# Side-chain preferences of a minibinder against ribosomal protein uL24

A tyrosine in a loop of the target marked one end of the binding site, where it met the third helix of a 74-residue minibinder. The target was large ribosomal subunit protein uL24 from an Omnitrophica bacterium. Every structure and binding outcome here came from computational prediction, and none was measured.

Target sequence: MLRIRKNDQVMVMAGKNKGKTGKIVRVLPKAGKAVVENINVMKKAVKKSDTYPQGGYVELEKPLSLSNLMLVDKKLNQPTRFTVKVLEDGGKIRIAKKSGETL

Starting binder sequence: GPLSDEELMRRIKEVIDNEDMSDKEMAKEMLSYYKQMKSAKGIMLLIALAEQFIDDGEYEEGYAVLNEVYEKLQ

Folding the sequences together gives this model.
Amino acid sequence: MLRIRKNDQVMVMAGKNKGKTGKIVRVLPKAGKAVVENINVMKKAVKKSDTYPQGGYVELEKPLSLSNLMLVDKKLNQPTRFTVKVLEDGGKIRIAKKSGETL
Amino acid sequence: GPLSDEELMRRIKEVIDNEDMSDKEMAKEMLSYYKQMKSAKGIMLLIALAEQFIDDGEYEEGYAVLNEVYEKLQ
Repeated sequence: MLRIRKNDQVMVMAGKNKGKTGKIVRVLPKAGKAVVENINVMKKAVKKSDTYPQGGYVELEKPLSLSNLMLVDKKLNQPTRFTVKVLEDGGKIRIAKKSGETL
Repeated sequence: GPLSDEELMRRIKEVIDNEDMSDKEMAKEMLSYYKQMKSAKGIMLLIALAEQFIDDGEYEEGYAVLNEVYEKLQ
């Protein structure tokens, strides 16, 4: 089970994007990275090619290492560690350690 | 015979789920499937970007773009 998932609110804890927050758009489990909305945005020129003769520019969020991301506690609006609670029906939820909020 | 867009999407999903494939293998195979899709017109800029990354040997970046394409086509 992945500890960080699509749609989680996270904060970047290291690097040039440290302190920024955003929503996980996509997790890349094999690379150990995730794409975070509006963070680590780079503009990339797309050269003219047989595939796309007109060329162009794309802005894209470059993946960030999962080890540099922490979930944001929605109540406290700050990064948090969490515990996993197993419910009676076998479902699992993540509980922020300081606030007790479900993540 | 040529594969339908639905079958191509299924094969792309199998690549994404294959834990034994490297980023290079995944990126190259996914790119090949996307280039066969008849409904790819609206995403050709992203396909070209991914192809450019792959041609430059930037397989992780290429794979990330192609994974974004998969999410957009869902």

At the start, binder Met44, Leu45 and Ala48 rested against that tyrosine, target Tyr52. The binder's fourth helix reached target Arg26 and Lys33, and one of its loops hydrogen-bonded to target Lys30. Each design added several swaps to the incumbent, the best binder up to that point, and was compared with it.

## The third helix and its neighbors

For the I47V/L49F/Y63W design, the predicted strength of binding shrank. Binder Leu49 in the third helix had packed against target Lys44, Val46, Val58 and Leu60, and phenylalanine kept these partners while adding Met42. Binder Trp63 settled on target Leu28 and Ala31, whereas the tyrosine had only grazed Leu28. Position 47 remained marginal, and binder Phe53 lost target Lys44. The contacts mostly grew, so they did not explain the decline.

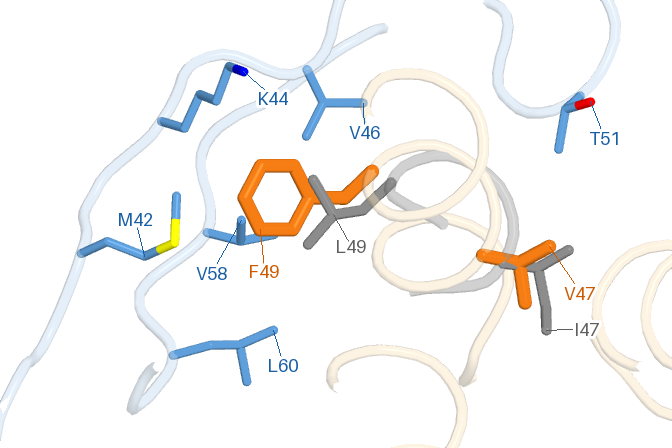
Binder swaps L49F and I47V near target Met42, Lys44, Val46, Thr51, Val58 and Leu60, with old side chains gray, new ones orange and target residues blue. Dashes in these pictures mark polar contacts in a single prediction; the description keeps to bonds found in a majority of the models.

Per the model, K35I/A48Y/A64W probably lowered affinity sharply. No reliable complex was obtained. Binder Ala48 had sat against target Thr51 and Tyr52, while Lys35 and Ala64 had only brushed the target. A tyrosine may have been too large for the space at 48, although that swap was not tested alone.

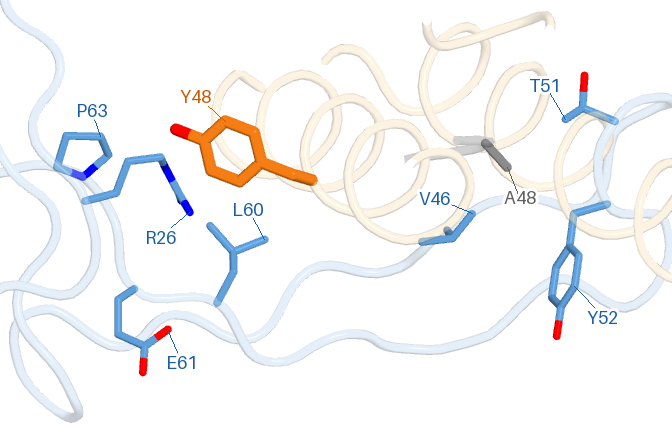
Binder swap A48Y, overlaid on the incumbent's pose, near target Val46, Thr51 and Tyr52.

L45R/A64W/E68K rendered the binder less sticky toward the target in the prediction. Its placement also became uncertain. Binder Leu45 had occupied a nonpolar patch of target Val46, Tyr52 and Val58, a plausibly poor setting for a charged arginine. The other two positions, in the fourth helix, had made only glancing contact.

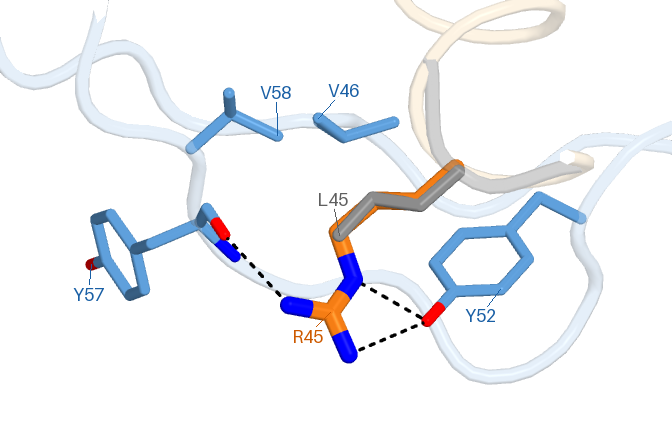
Binder swap L45R near target Val46, Tyr52, Tyr57 and Val58.

Modelled binding after E51M/E68K/E71Y was far worse than that of the incumbent. The binding geometry could not be settled. Binder Glu51 had hydrogen-bonded to target Thr51, and binder Glu71 had formed a salt bridge with target Lys6. Methionine is a poor hydrogen-bond partner and tyrosine carries no charge, so both links were presumably forfeited. Lys68 also brought positive charge close to target Arg26.

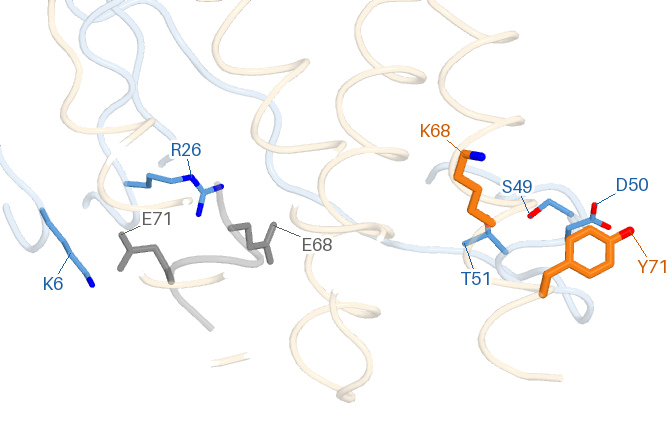
Binder swaps E68K and E71Y, overlaid on the incumbent's pose, with target Lys6, Arg26 and Thr51.

Binding was computed for M21E/K35L/F53E, which hurt it badly. No dependable pose emerged. Binder Met21 had bonded to target Lys30 through the backbone, which need not depend on the side chain, and Lys35 had been peripheral. Binder Phe53 had lain against target Lys44. Glutamate offered that lysine an opposite charge but removed a broad packing surface, possibly a poor trade. The starting design remained the incumbent.

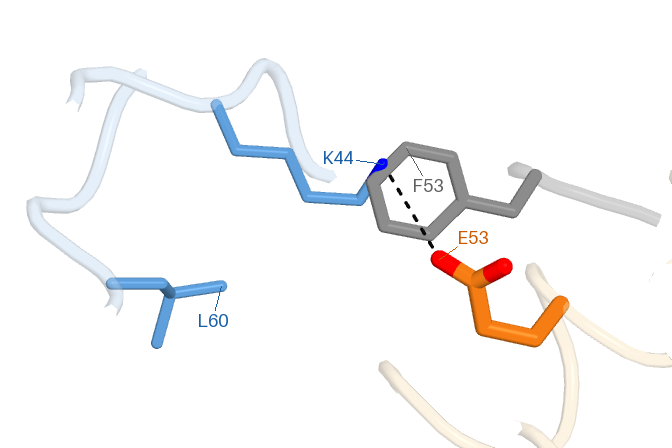
Binder swap F53E near target Lys44 and Leu60.

## The fourth helix and the target's strands

For the A64W/N67D/E68R design, predicted binding to the target improved. Binder Ala64 had scarcely reached the target, whereas tryptophan covered target Met42, Leu60, Lys62 and Pro63. Binder Asp67 turned the asparagine's packing against target Arg26 into a salt bridge and also touched Leu28. Binder Arg68, replacing a largely idle glutamate, paired with target Glu61 and lay along Leu60. In the third helix, binder Leu46 gained target Val58 and Phe53 gained target Met42.

Complementary charges and added packing offered a likely explanation, though no single swap could be credited. A64W had already appeared in two unsuccessful designs, which showed how much the accompanying swaps mattered. All three swaps were carried forward in the new incumbent.

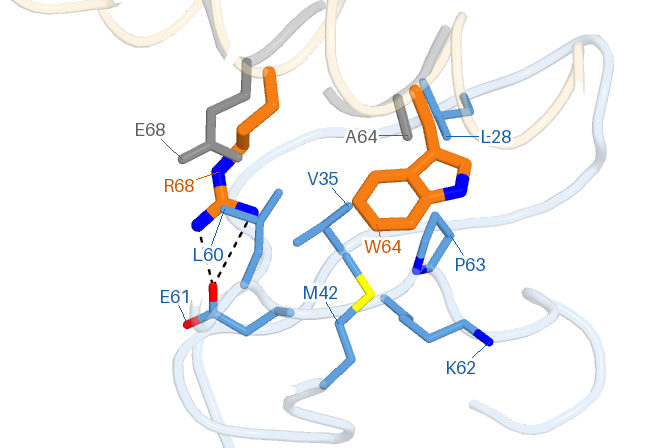
Binder swaps A64W and E68R near target Met42, Leu60, Glu61, Lys62 and Pro63.

## Contacts around target Thr51 and Lys44

According to the model, L45E/E51Q/F53Y probably cut affinity severely. Binder Glu45 still touched target Tyr52 and Val58 but lacked the leucine's contacts with Val46 and Gly56. Binder Gln51 lost the hydrogen bond to target Thr51, and binder Tyr53 kept target Lys44 but not Met42. Binder Met44 also came away from target Tyr52. Placing a carboxylate on a nonpolar patch probably contributed, as may the loss of the neighboring polar link.

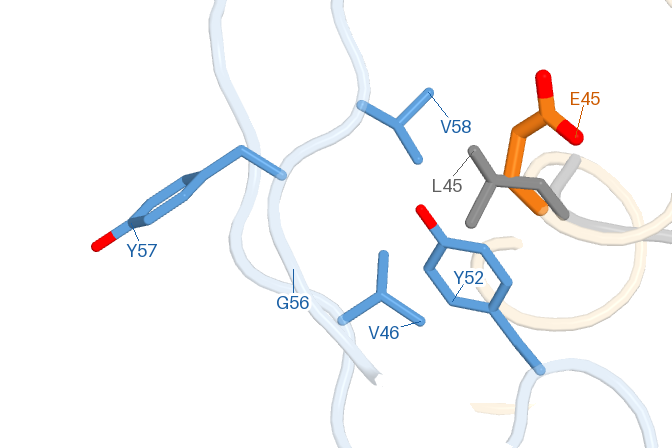
Binder swap L45E near target Val46, Tyr52, Gly56 and Val58.

E51M/F53A/D67P made the modelled binder much less sticky toward the target. The model could not place it with confidence. The swaps removed the side chains that had bonded to target Thr51, packed on target Met42 and Lys44, and paired with target Arg26. Proline, which lacks a backbone NH, may also have distorted the fourth helix.

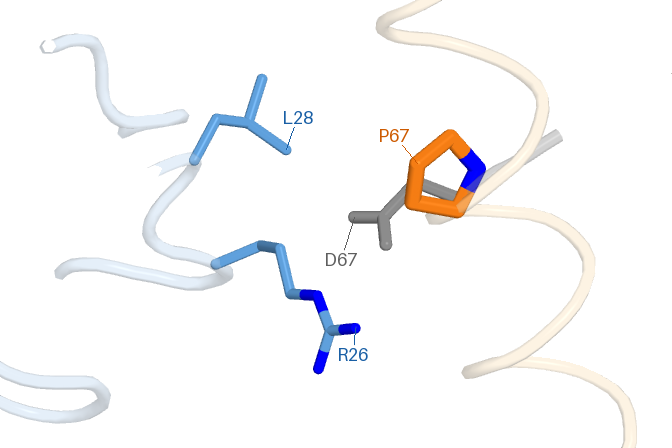
Binder swap D67P, overlaid on the incumbent's pose, near target Arg26 and Leu28.

## The second helix and the surface from Leu28 to Lys33

Predicted binding after D23F/Y34L/W64E was better than that of the incumbent. Binder Asp23 had made no lasting contact, but phenylalanine packed against Lys30 and Ala31 in a short target helix. Position 34 stayed off the interface. Binder Glu64 gave up much of the tryptophan's footprint, keeping target Pro63 while gaining Leu28 and a salt bridge with Lys33.

Elsewhere, binder Glu19 gained a backbone hydrogen bond to target Lys30, binder Lys35 bonded to target Thr51, and binder Tyr63 packed on target Leu28. Binder Leu49 lost target Val58, and binder Phe53 lost target Met42. The new aromatic contact and charge pair plausibly outweighed these losses. This design became the incumbent, retaining Asp67 and Arg68.

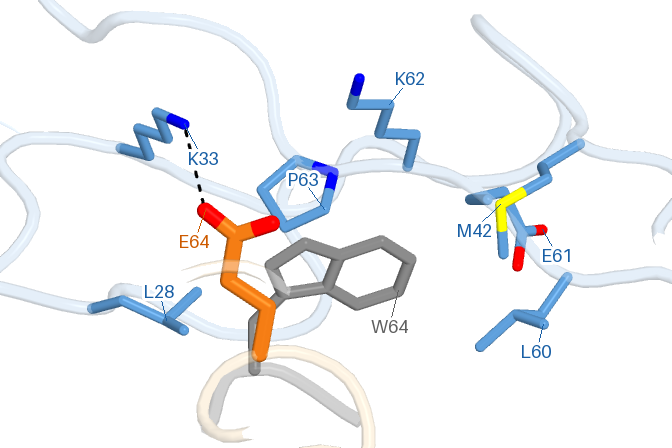
Binder swap W64E near target Leu28, Lys33, Met42, Leu60 and Pro63.

Evaluated computationally, E19K/K35L/E51D hurt binding greatly. No trustworthy arrangement of the chains was found. Binder Lys35 and Glu51 had both hydrogen-bonded to target Thr51. Leucine could not do so, and aspartate may have been too short despite keeping the charge. Binder position 19, which had bonded through the backbone, now carried a positive charge beside target Lys30.

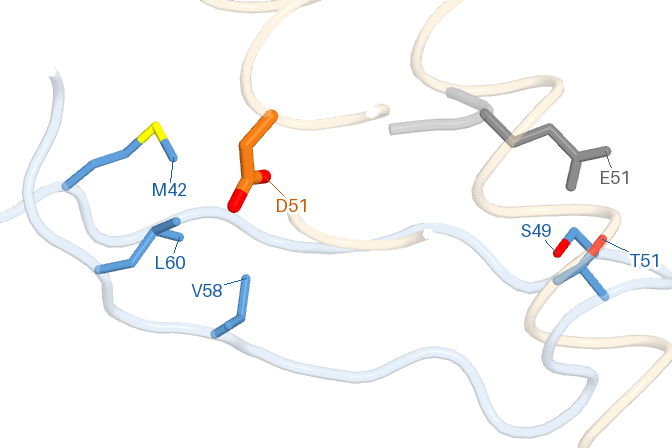
Binder swap E51D, overlaid on the incumbent's pose, near target Ser49 and Thr51.

## Binder positions 64 and 68

For the P2E/E64F/R68V design, binding was expected to deteriorate steeply. Binder Phe64 packed on target Val35, Leu60, Lys62 and Pro63 but gave up Leu28 and the salt bridge to Lys33. Binder Val68 retained neither of the arginine's partners, target Leu60 and Glu61. Position 2 had no steady contact before or after. The added nonpolar packing apparently did not repay the loss of both charge pairs.

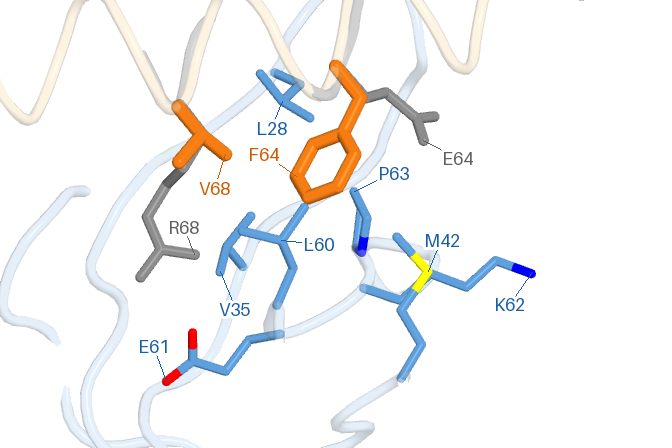
Binder swaps E64F and R68V near target Leu28, Val35, Leu60, Glu61 and Pro63.

The computed strength of binding shrank drastically for L34F/E64W/R68F. The pose was too uncertain to read new contacts. Binder Leu34 had not engaged the target, while the other swaps replaced the charged partners of target Lys33 and Glu61 with aromatic rings. Trp64 had been part of an earlier gain, but there Arg68 accompanied it.

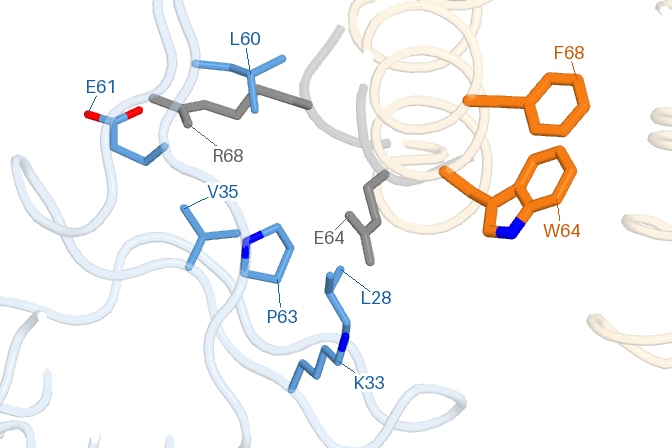
Binder swaps E64W and R68F near target Leu28, Lys33, Leu60, Glu61 and Pro63.

## The nonpolar patch and target Arg26

Per the model, L45A/L49V/E71D probably lowered affinity by a wide margin. Binder Ala45 kept target Tyr52 and Val58 but lost Val46 and Gly56. Binder Val49 touched target Val58 and Leu60 in addition to the leucine's Lys44 and Val46. Binder Asp71 formed salt bridges with target Lys6 and Arg26, where the glutamate had only packed on Arg26. However, the hydrogen bonds from binder Glu19 and Lys35 disappeared, and binder Met44 moved from target Tyr52 to Thr51. The smaller side chains may have filled the patch less well and shifted the helix.

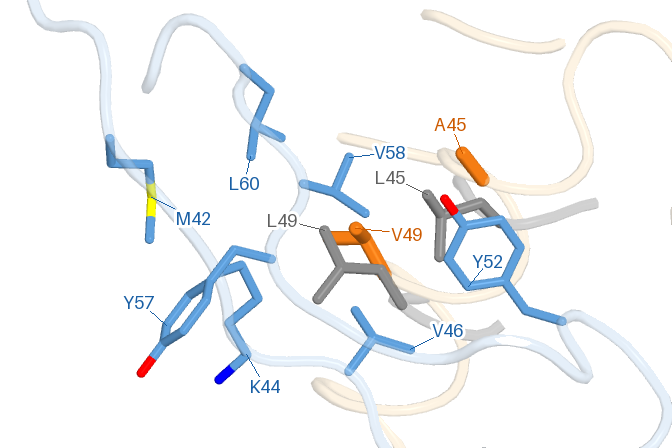
Binder swaps L49V and L45A near target Lys44, Val46, Tyr52, Val58 and Leu60.

L46M/E60S/D67Y left the binder far less sticky toward the target in the prediction. Binder Met46 kept target Val58 but lost Leu60. Binder Ser60 lost the salt bridge to target Lys33, and binder Glu64 switched from that lysine to target Arg26. Binder Tyr67 packed on Arg26 without the aspartate's charge pairing or its contact with target Leu28. Binder Arg68 also came close to the like-charged Arg26. The disrupted charge network was a likely cause.

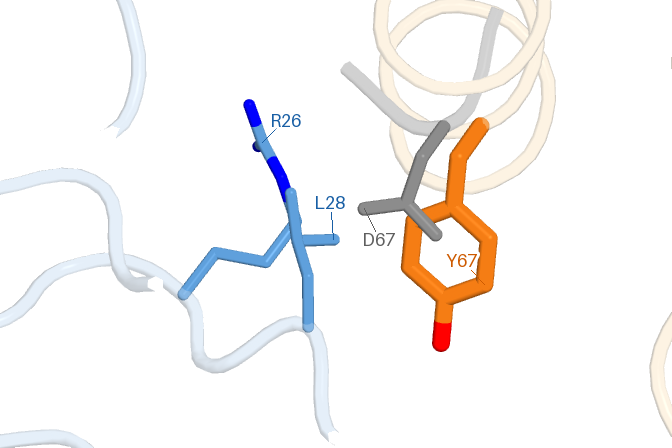
Binder swap D67Y near target Arg26 and Leu28.

Modelled binding after E64W/D67W/Y70D was much worse than that of the incumbent. Binder Trp64 again covered target Met42, Leu60, Lys62 and Pro63, at the cost of the Lys33 salt bridge. Binder Trp67 packed on target Arg26, Leu28 and Pro29 and made a backbone hydrogen bond with Arg26. Binder Asp70, previously a marginal tyrosine, joined Glu71 in pairing with that arginine, while binder Tyr63 lost target Leu28. With so many contacts gained, the size of the decline was not well explained.

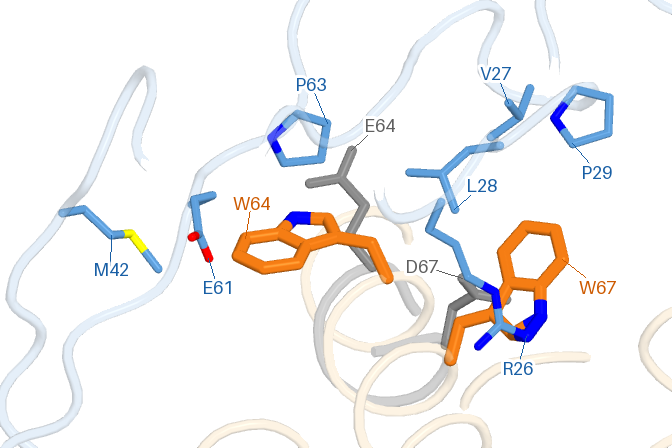
Binder swaps E64W and D67W near target Arg26, Leu28, Pro29, Met42 and Pro63.

Binding was calculated for L49V/E51D/Q52M, which hurt it severely. No credible complex resulted. Binder Gln52 had hydrogen-bonded to the backbone of target Ala45 and Lys47, a role methionine could not fill. The other swaps shortened the side chains that had met target Lys44, Val46 and Thr51, so the damage may have been shared.

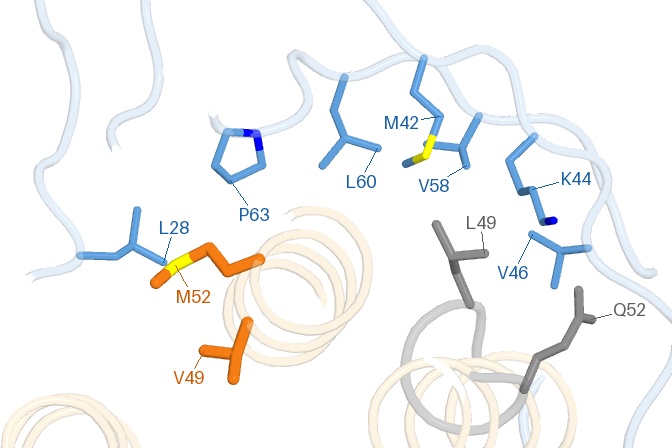
Binder swaps L49V and Q52M, overlaid on the incumbent's pose, near target Lys44, Val46, Val58 and Leu60.

## The resulting interface

The best design overall differed from the start by D23F/Y34L/A64E/N67D/E68R. It was predicted to bind far better than the starting binder, with a confidently modelled interface.

Final binder sequence: GPLSDEELMRRIKEVIDNEDMSFKEMAKEMLSYLKQMKSAKGIMLLIALAEQFIDDGEYEEGYEVLDRVYEKLQ

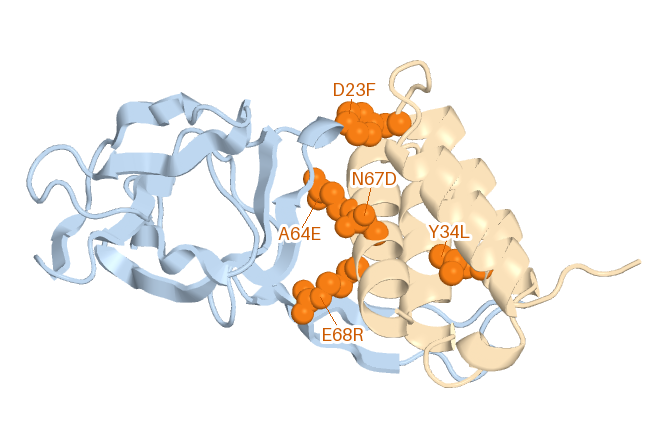
The whole final complex, with the target pale blue, the binder pale orange and the side chains that differ from the start as orange spheres.

Because swaps were always grouped, the preferences at individual positions remained inferences. In the binder's third helix, the predictions favored leucines at 45, 46 and 49 over the target surface formed by Val46, Tyr52, Val58 and Leu60, flanked by Met44 and a small Ala48. They also favored keeping Phe53, along with polar side chains of sufficient reach: binder Lys35 and Glu51 for target Thr51, and binder Gln52 for the target backbone. Binder Phe23 and the preceding loop engaged target Lys30.

In the fourth helix, the predictions favored matched charges: acids at binder 60 and 64 for target Lys33, aspartate at 67 for target Arg26, and arginine at 68 for target Glu61. They disfavored designs that charged or shrank Leu45, resized Leu49, replaced Glu51, or traded the fourth helix's established salt bridges for aromatic bulk, even when the trade added contacts.